An arginine on one of the target's helices marks out this binding site, offering a partner both a positive charge and a long flank to rest against. Elsewhere in the site lie a phenylalanine and tyrosine pair, several lysines, and a loop near the start of the chain. The target is a bacterial GIY-YIG domain-containing protein, and its partner is an 88-residue helical minibinder.

Target sequence: MSGFVYIMTNKLNSVLYTGSTSDIVARVKQHKEKYFPNSFTAKYNINKLVYLEFFETREEAYIREHQIKRRNRIHKIKLIELKNPMYRDLINEILQDGFDKFT

Starting binder: NEEERERKAQIFGRKIAGELDELQENGELNKKSLEKLIEKYKDAFEEFPELKKMLFAFVIIVIEENGMDDSYDEFKDVLVDMLGLEDQ

Structure prediction before any mutation:
């Protein structure tokens, strides 16, 4: 079963939240709709998807998530800005074009 | 105008986050250094109140990602006292 590693941010592009999931569309929807209203991302409005990385297995995504979380903010910024320097919300691109450019 | 205001807030937000991250990376993040960081940017926090809640979020992320759970209450108290935030 595949997995995704992602980075979410707030409107100001200042708070960087790292996670992993098997279903990125459902996960981003949960963040935007505040499905878990007491969650950290809901409380701080961290709902813009700015980084996405595909893996063939959930285990690979989980390992990658931990690697990213152990890195400082500068490394997270480098990951984002290499492919998404404008900090666009990637969910609209995924909904329109699918996942191909992230694999 | 509002677009320029948001751009300035974004610039300060990235500066503040970068300095917090540098303090943690160098092993220098503690109550006193957090107080000094807040004081350094006190005018920015007054002009852009949204940065206050953003700093709280930064601190939580830094604590969780670096295993600093024992410091949470101390950092929370600094943020509440100096920025007037109530985050339960």
């Amino acid at each position: 079963m595949s997995g995704f590693v992602y980075i979410m941010t707030n409107k100001l592009n200042s708070v960087l939240y790292t996670g992993s999931t098997s279903d990125i569309v459902a996960r981003v929807k949960q963040h935007k709709e505040k499905y878990f209203p007491n969650s950290f991302t809901a409380k701080y409005n961290i709902n813009k998807l700015v980084y996405l990385e595909f893996f063939e297995t959930r285990e690979e995504a989980y390992i990658r998530e931990h690697q990213i979380k152990r890195r400082n903010r500068i490394h997270k910024i480098k990951l984002i800005e290499l492919k998404n320097p404008m900090y666009r919300d990637l969910i609209n691109e995924i909904l329109q074009d699918g996942f191909d450019k992230f694999t | 105008n509002e677009e320029e205001r948001e751009r300035k807030a974004q610039i300060f937000g990235r500066k503040i986050a970068g300095e917090l991250d540098e303090l943690q990376e160098n092993g220098e993040l503690n109550k006193k250094s957090l107080e000094k960081l807040i004081e350094k940017y006190k005018d920015a926090f007054e002009e852009f109140p949204e940065l206050k809640k953003m700093l709280f979020a930064f601190v939580i992320i830094v604590i969780e990602e670096n295993g600093m759970d024992d410091s949470y209450d101390e950092f929370k108290d600094v943020l509440v006292d100096m920025l007037g935030l109530e985050d339960q």

Nothing here is measured: every structure and outcome comes from a computational prediction.

At the start, binder helix 1 runs past that arginine, R73, and the target loop around L12, while helix 3 covers the target's V15, F40 and Y44. Each trial makes one mutation in the parent, meaning the best binder so far.

## Trial 1: G18Q

Problem: G18Q gives a glycine in helix 1 a long polar side chain. What follows?

Solution: Predicted binding is essentially unchanged, and the parent stays. Glycine only grazes the target's R73. Glutamine also reaches its I74, but both contacts are faint, so the added atoms seem to find little to hold.

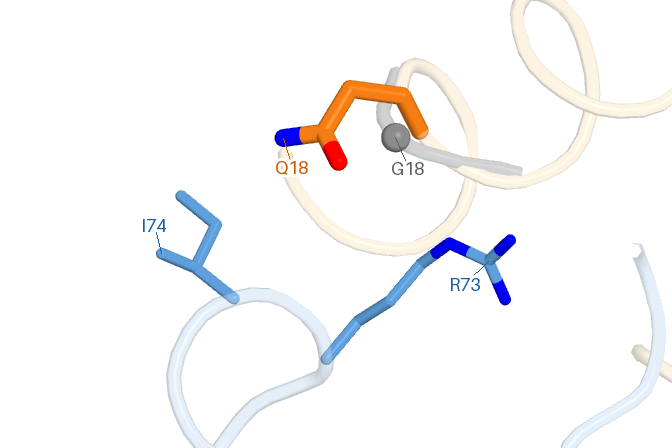
G18Q beside target R73 and I74, with the old residue in gray, the new in orange and the target's in blue. Only one of the repeated predictions is pictured each time, with dashes for its possible hydrogen bonds; the text counts only contacts that most of the models share.

## Trial 2: F56V

Problem: What happens when F56V trades a ring in helix 3 for a small branched side chain?

Solution: The variant scores about level with the parent and is set aside. Valine rests against the target's Y44, which phenylalanine only brushes. Elsewhere, the backbone of binder Q88 loses its hydrogen bond to target K43.

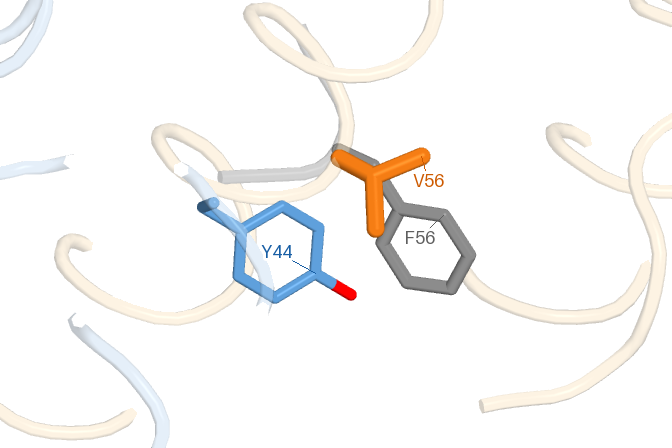
F56V beside the target's Y44.

## Trial 3: E50K

Problem: E50K reverses a charge in helix 3. Does it matter?

Solution: Predicted binding is reduced, so glutamate stays. E50 makes only glancing contact with target L12, yet the lysine variant cannot be placed with confidence. That contact does not explain the loss, though added positive charge may be unwelcome near the target's K11.

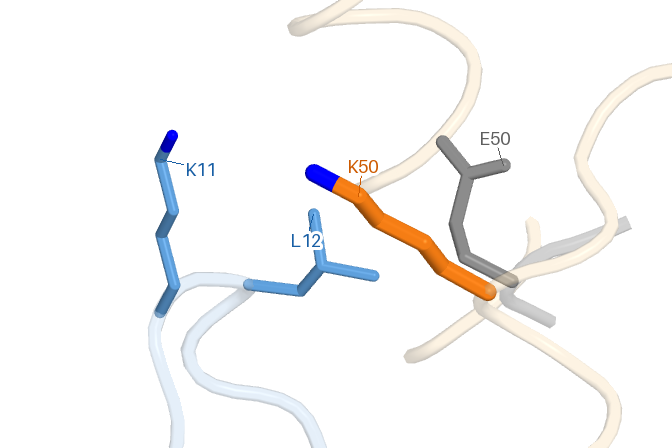
E50K with target K11 and L12.

## Trial 4: R14D

Problem: How does the opposite reversal, R14D in helix 1, fare?

Solution: It scores below the parent and is dropped. Although close to the target's positive R73, arginine forms a salt bridge with its E81 and a hydrogen bond with its Y87. With aspartate, the binder's position becomes uncertain, plausibly because a short acid cannot replace those links and would repel E81.

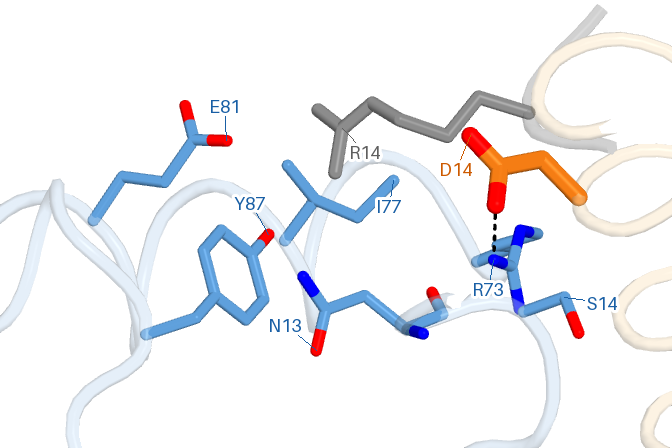
R14D among target residues including R73, E81 and Y87.

## Trial 5: K53L

Problem: K53L makes a charged position in helix 3 hydrophobic. What is the effect?

Solution: Predicted binding holds steady, and lysine is retained. Lysine lies against target Y44 and donates a hydrogen bond to the backbone of target K43. Leucine keeps only the tyrosine contact, suggesting that the hydrogen bond is dispensable.

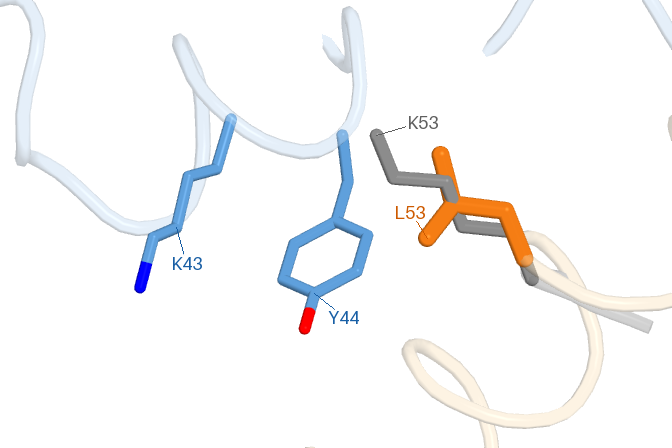
K53L next to target K43 and Y44.

## Trial 6: A44T

Problem: What does A44T do by adding a branch and a hydroxyl in helix 2?

Solution: It leaves predicted binding about the same and is not kept. Neither alanine nor threonine makes lasting contact with the target, which probably explains the indifference.

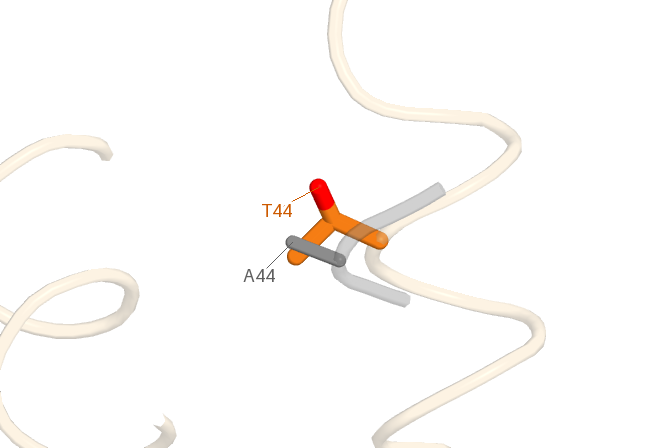
A44T on the binder, with no target residue near enough to show.

## Trial 7: F58D

Problem: F58D replaces an aromatic residue in helix 3 with an acid. Where does it rank?

Solution: Below the parent, which stands. Phenylalanine sits against the target's S14 and V15, whereas aspartate yields no reliable model of the complex. Burying a charge beside valine, with no partner to compensate, is a likely cost.

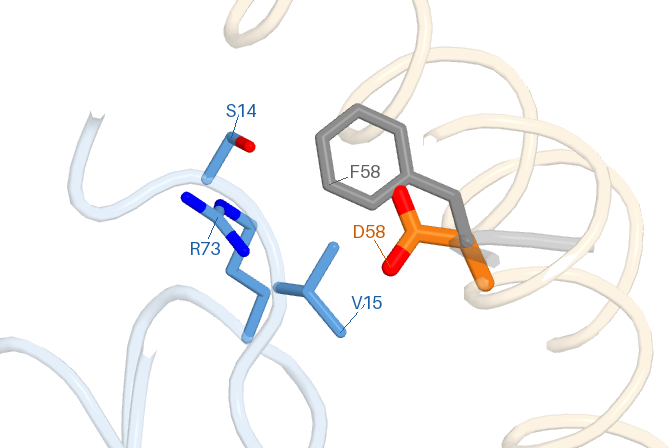
F58D with target S14, V15 and R73.

## Trial 8: E65H

Problem: What comes of E65H, which exchanges an acid in helix 3 for a mostly neutral ring?

Solution: Predicted binding is reduced, and the mutation is discarded. Glutamate lies along target K69 and forms a salt bridge with target K76. Histidine leaves the docking uncertain, perhaps because it cannot supply that charge pairing.

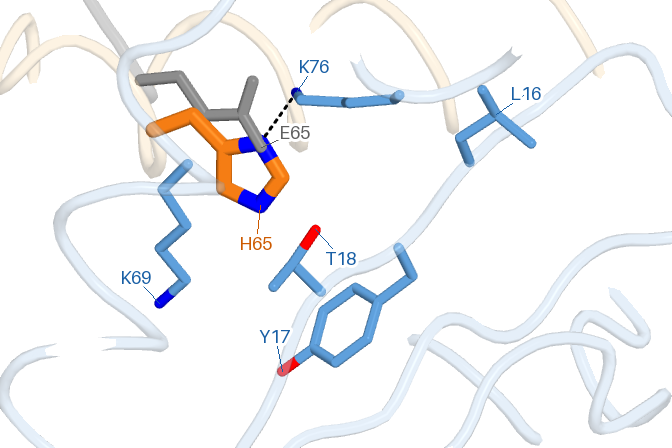
E65H near target residues including T18, K69 and K76.

## Trial 9: D21N

Problem: D21N removes a charge from helix 1 while preserving shape. Does the prediction move?

Solution: It does: the variant scores below the parent, so aspartate remains. D21 nestles against the target's N72 and R73 and accepts a hydrogen bond from the R73 backbone. Asparagine gives no dependable placement. A neutral amide is a weaker acceptor and lacks the charge attraction to arginine, and either could matter.

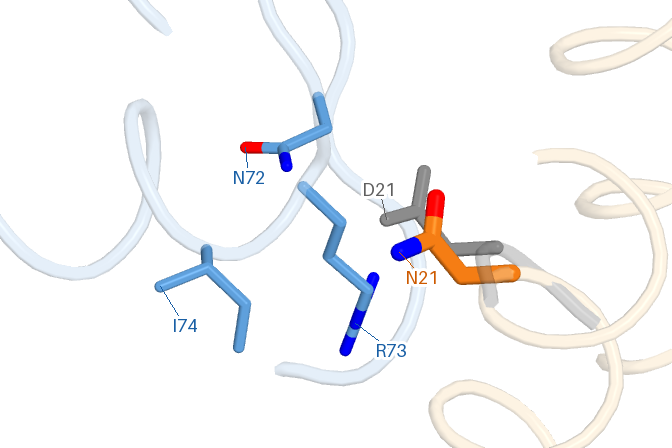
D21N beside target N72, R73 and I74.

## Trial 10: F58W

Problem: What if F58W enlarges the ring at this helix 3 position?

Solution: Predicted binding is about unchanged, and the parent stays. Tryptophan only skims target S14, V15 and R73, loosening phenylalanine's contacts with the first two. Binder D21 trades its hydrogen bond to the R73 backbone for a salt bridge, and binder M54 gains contact with V15. Meanwhile, binder A17 parts from R73, and binder Q88 loses its bond to target K43. The gains and losses may cancel.

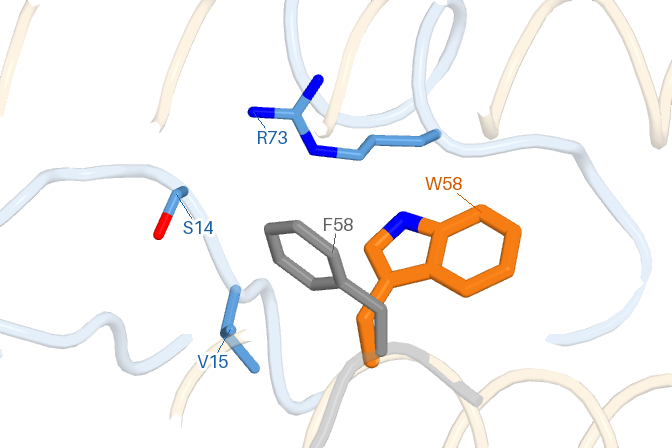
F58W with the target's S14, V15 and R73.

## Trial 11: F56I

Problem: F56I puts a branched hydrocarbon in place of a helix 3 ring. How does it compare?

Solution: It roughly ties with the parent and goes no further. Like valine, isoleucine turns a light touch on target Y44 into closer packing, with no evident benefit.

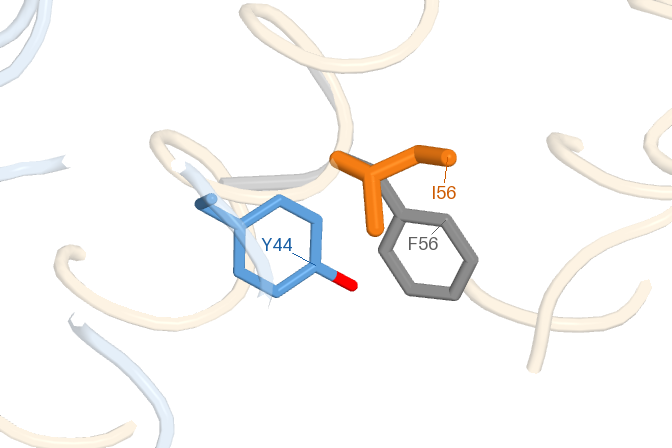
F56I next to target Y44.

## Trial 12: M54A

Problem: M54A cuts a long side chain in helix 3 down to a methyl group. What is the result?

Solution: Predicted binding is greatly improved, and this variant becomes the parent. Methionine presses on target S14, while alanine lightly touches target N10, L12, S14 and V15. Binder Q10 gains a hydrogen bond to the backbone of target K11, and binder R14 settles against target N13 and Y87.

There are losses too: binder F58 leaves S14 and V15, and binder Q88 gives up its bond to target K43. A reasonable inference is that methionine props the target loop away, and that removing its bulk lets helix 1 fit more closely.

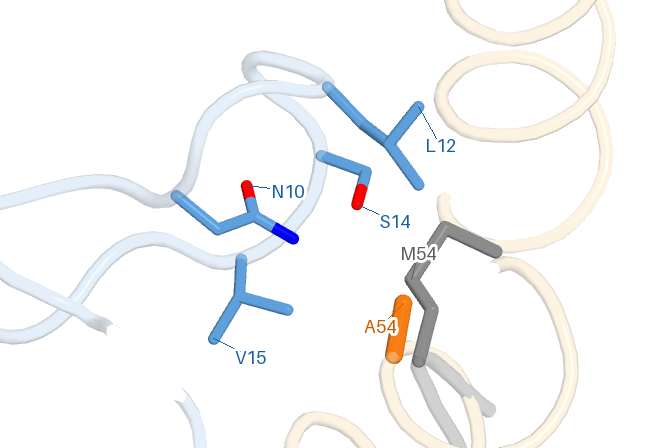
M54A facing target N10, L12, S14 and V15.

## Trial 13: F58N

Problem: With A54 in place, F58N puts a small amide one turn along helix 3. What happens?

Solution: The variant scores above the parent and replaces it. In that parent, phenylalanine leans on target R73. Asparagine instead hydrogen-bonds to the backbone of target S14 and fits against target V15, apparently satisfying a polar group without burying a charge. The similarly shaped aspartate of trial 7 sits alongside binder M54, however, so charge is not the only difference between the two variants.

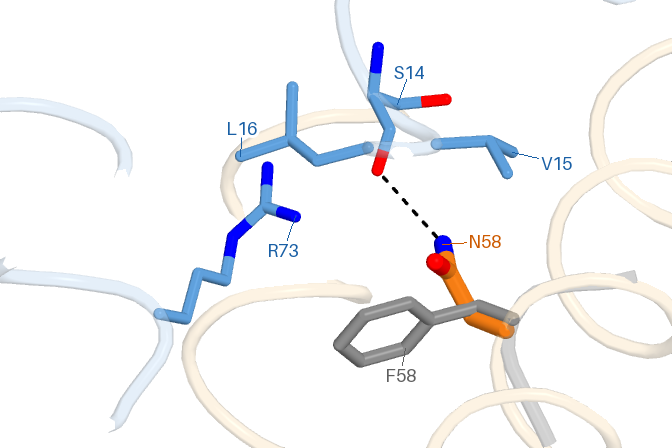
F58N with target S14, V15, L16 and R73.

## Trial 14: Q10F

Problem: How does the parent, now carrying A54 and N58, respond to Q10F in helix 1?

Solution: Predicted binding is sharply reduced, so glutamine stays. Both side chains contact target L12, but phenylalanine cannot make glutamine's hydrogen bond to the backbone of target K11. Hydrophobic contact alone seems a poor substitute at this loop.

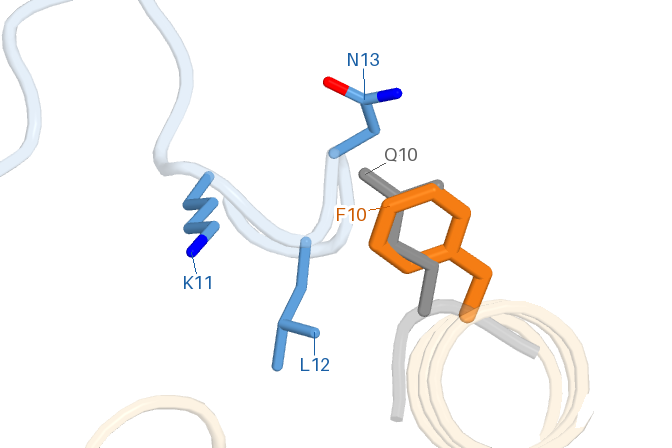
Q10F beside target K11, L12 and N13.

## Trial 15: E65Q

Problem: E65Q turns an acid in helix 3 into an amide of the same length. What does that do?

Solution: It scores below the parent and is dropped. Glutamate's packing with target K69 and salt bridge to target K76 fade to slight contacts. Binder R14 also loses its hydrogen bond to target Y87 while gaining contact with target I77. Together with histidine's result, this suggests that the negative charge matters.

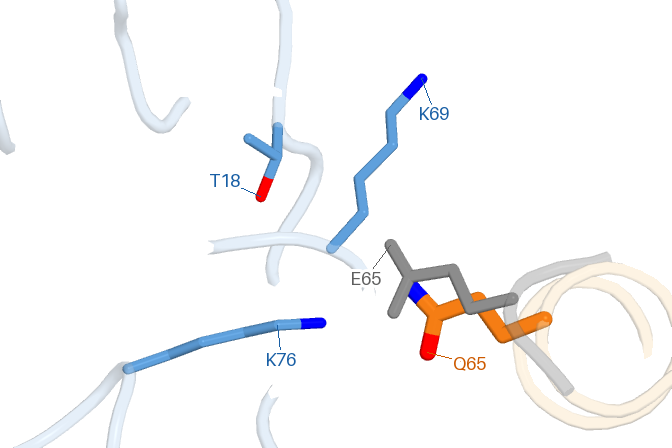
E65Q with target T18, K69 and K76.

## Trial 16: F56W

Problem: F56W brings a larger ring with a hydrogen-bond donor to helix 3. Does the ranking shift?

Solution: Predicted binding is effectively unchanged, and phenylalanine remains. In this parent F56 already rests on target Y44. Tryptophan does likewise and adds a hydrogen bond to it. Binder R14 gains a bond to the backbone of target N13 but also nears the like-charged target R73, possibly offsetting the gains.

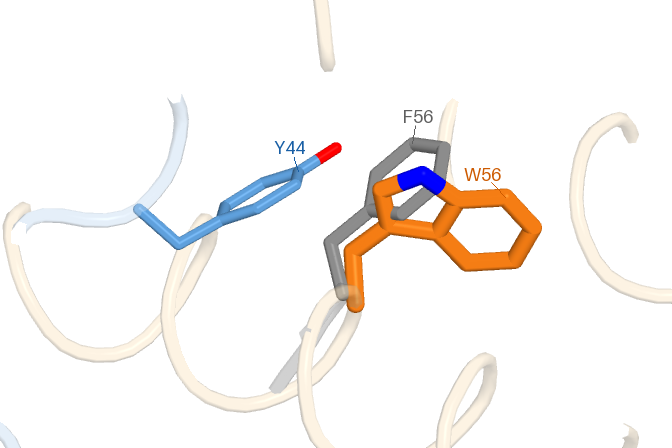
F56W alongside target Y44.

## Trial 17: A54R

Problem: What follows when A54R places a long, charged side chain in helix 3?

Solution: The variant scores far below the parent and is rejected. Alanine sits lightly against target N10, L12, S14 and V15, but with arginine no trustworthy arrangement emerges. As with methionine, crowding is a likely cause, perhaps compounded by charge.

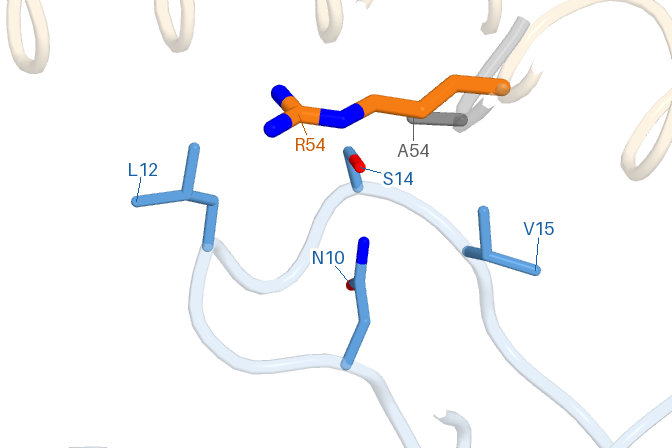
A54R with the target's N10, L12, S14 and V15.

## What the target wants

The best design carries M54A and F58N. It scores far above the start, and its interface is predicted with confidence.

Final binder: NEEERERKAQIFGRKIAGELDELQENGELNKKSLEKLIEKYKDAFEEFPELKKALFANVIIVIEENGMDDSYDEFKDVLVDMLGLEDQ

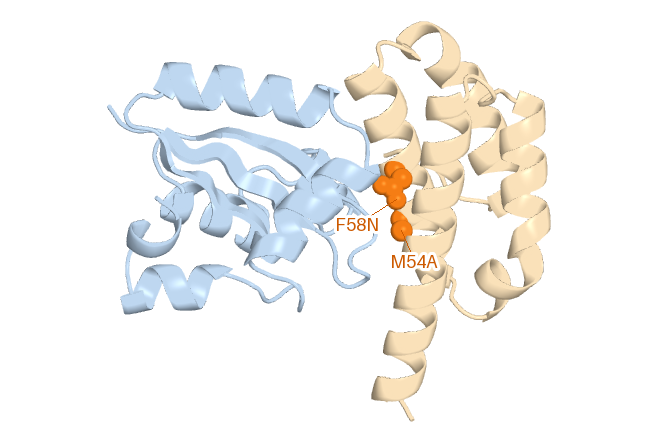
The final complex, with the target in pale blue, the binder in pale orange and the side chains from M54A and F58N as orange spheres.

Along the target's stretch from N10 to V15, the predictions favor a close fit with hydrogen bonds to the backbone. That means alanine at binder position 54, glutamine at 10 and, alongside that alanine, asparagine at 58. They disfavor long side chains at 54, phenylalanine at 10 and, at least with M54 present, aspartate at 58.

They also favor keeping the binder's charges: R14 for target E81 and Y87, D21 beside target R73, and E65 for target K69 and K76. Every tested replacement of these reduces predicted binding, as does lysine in place of binder E50.

The binder's A57, I60 and I61 provide hydrophobic cover for the patch formed by target V15, F40 and Y44. Binder E6, A17 and E25 meet target K11, R73 and N72, respectively. None of these binder positions is varied, so their importance rests on modelled contacts alone. Binder positions 18, 44, 53 and 56 tolerate the mutations tried, and at 56 any of the tested hydrophobic side chains serves about equally well.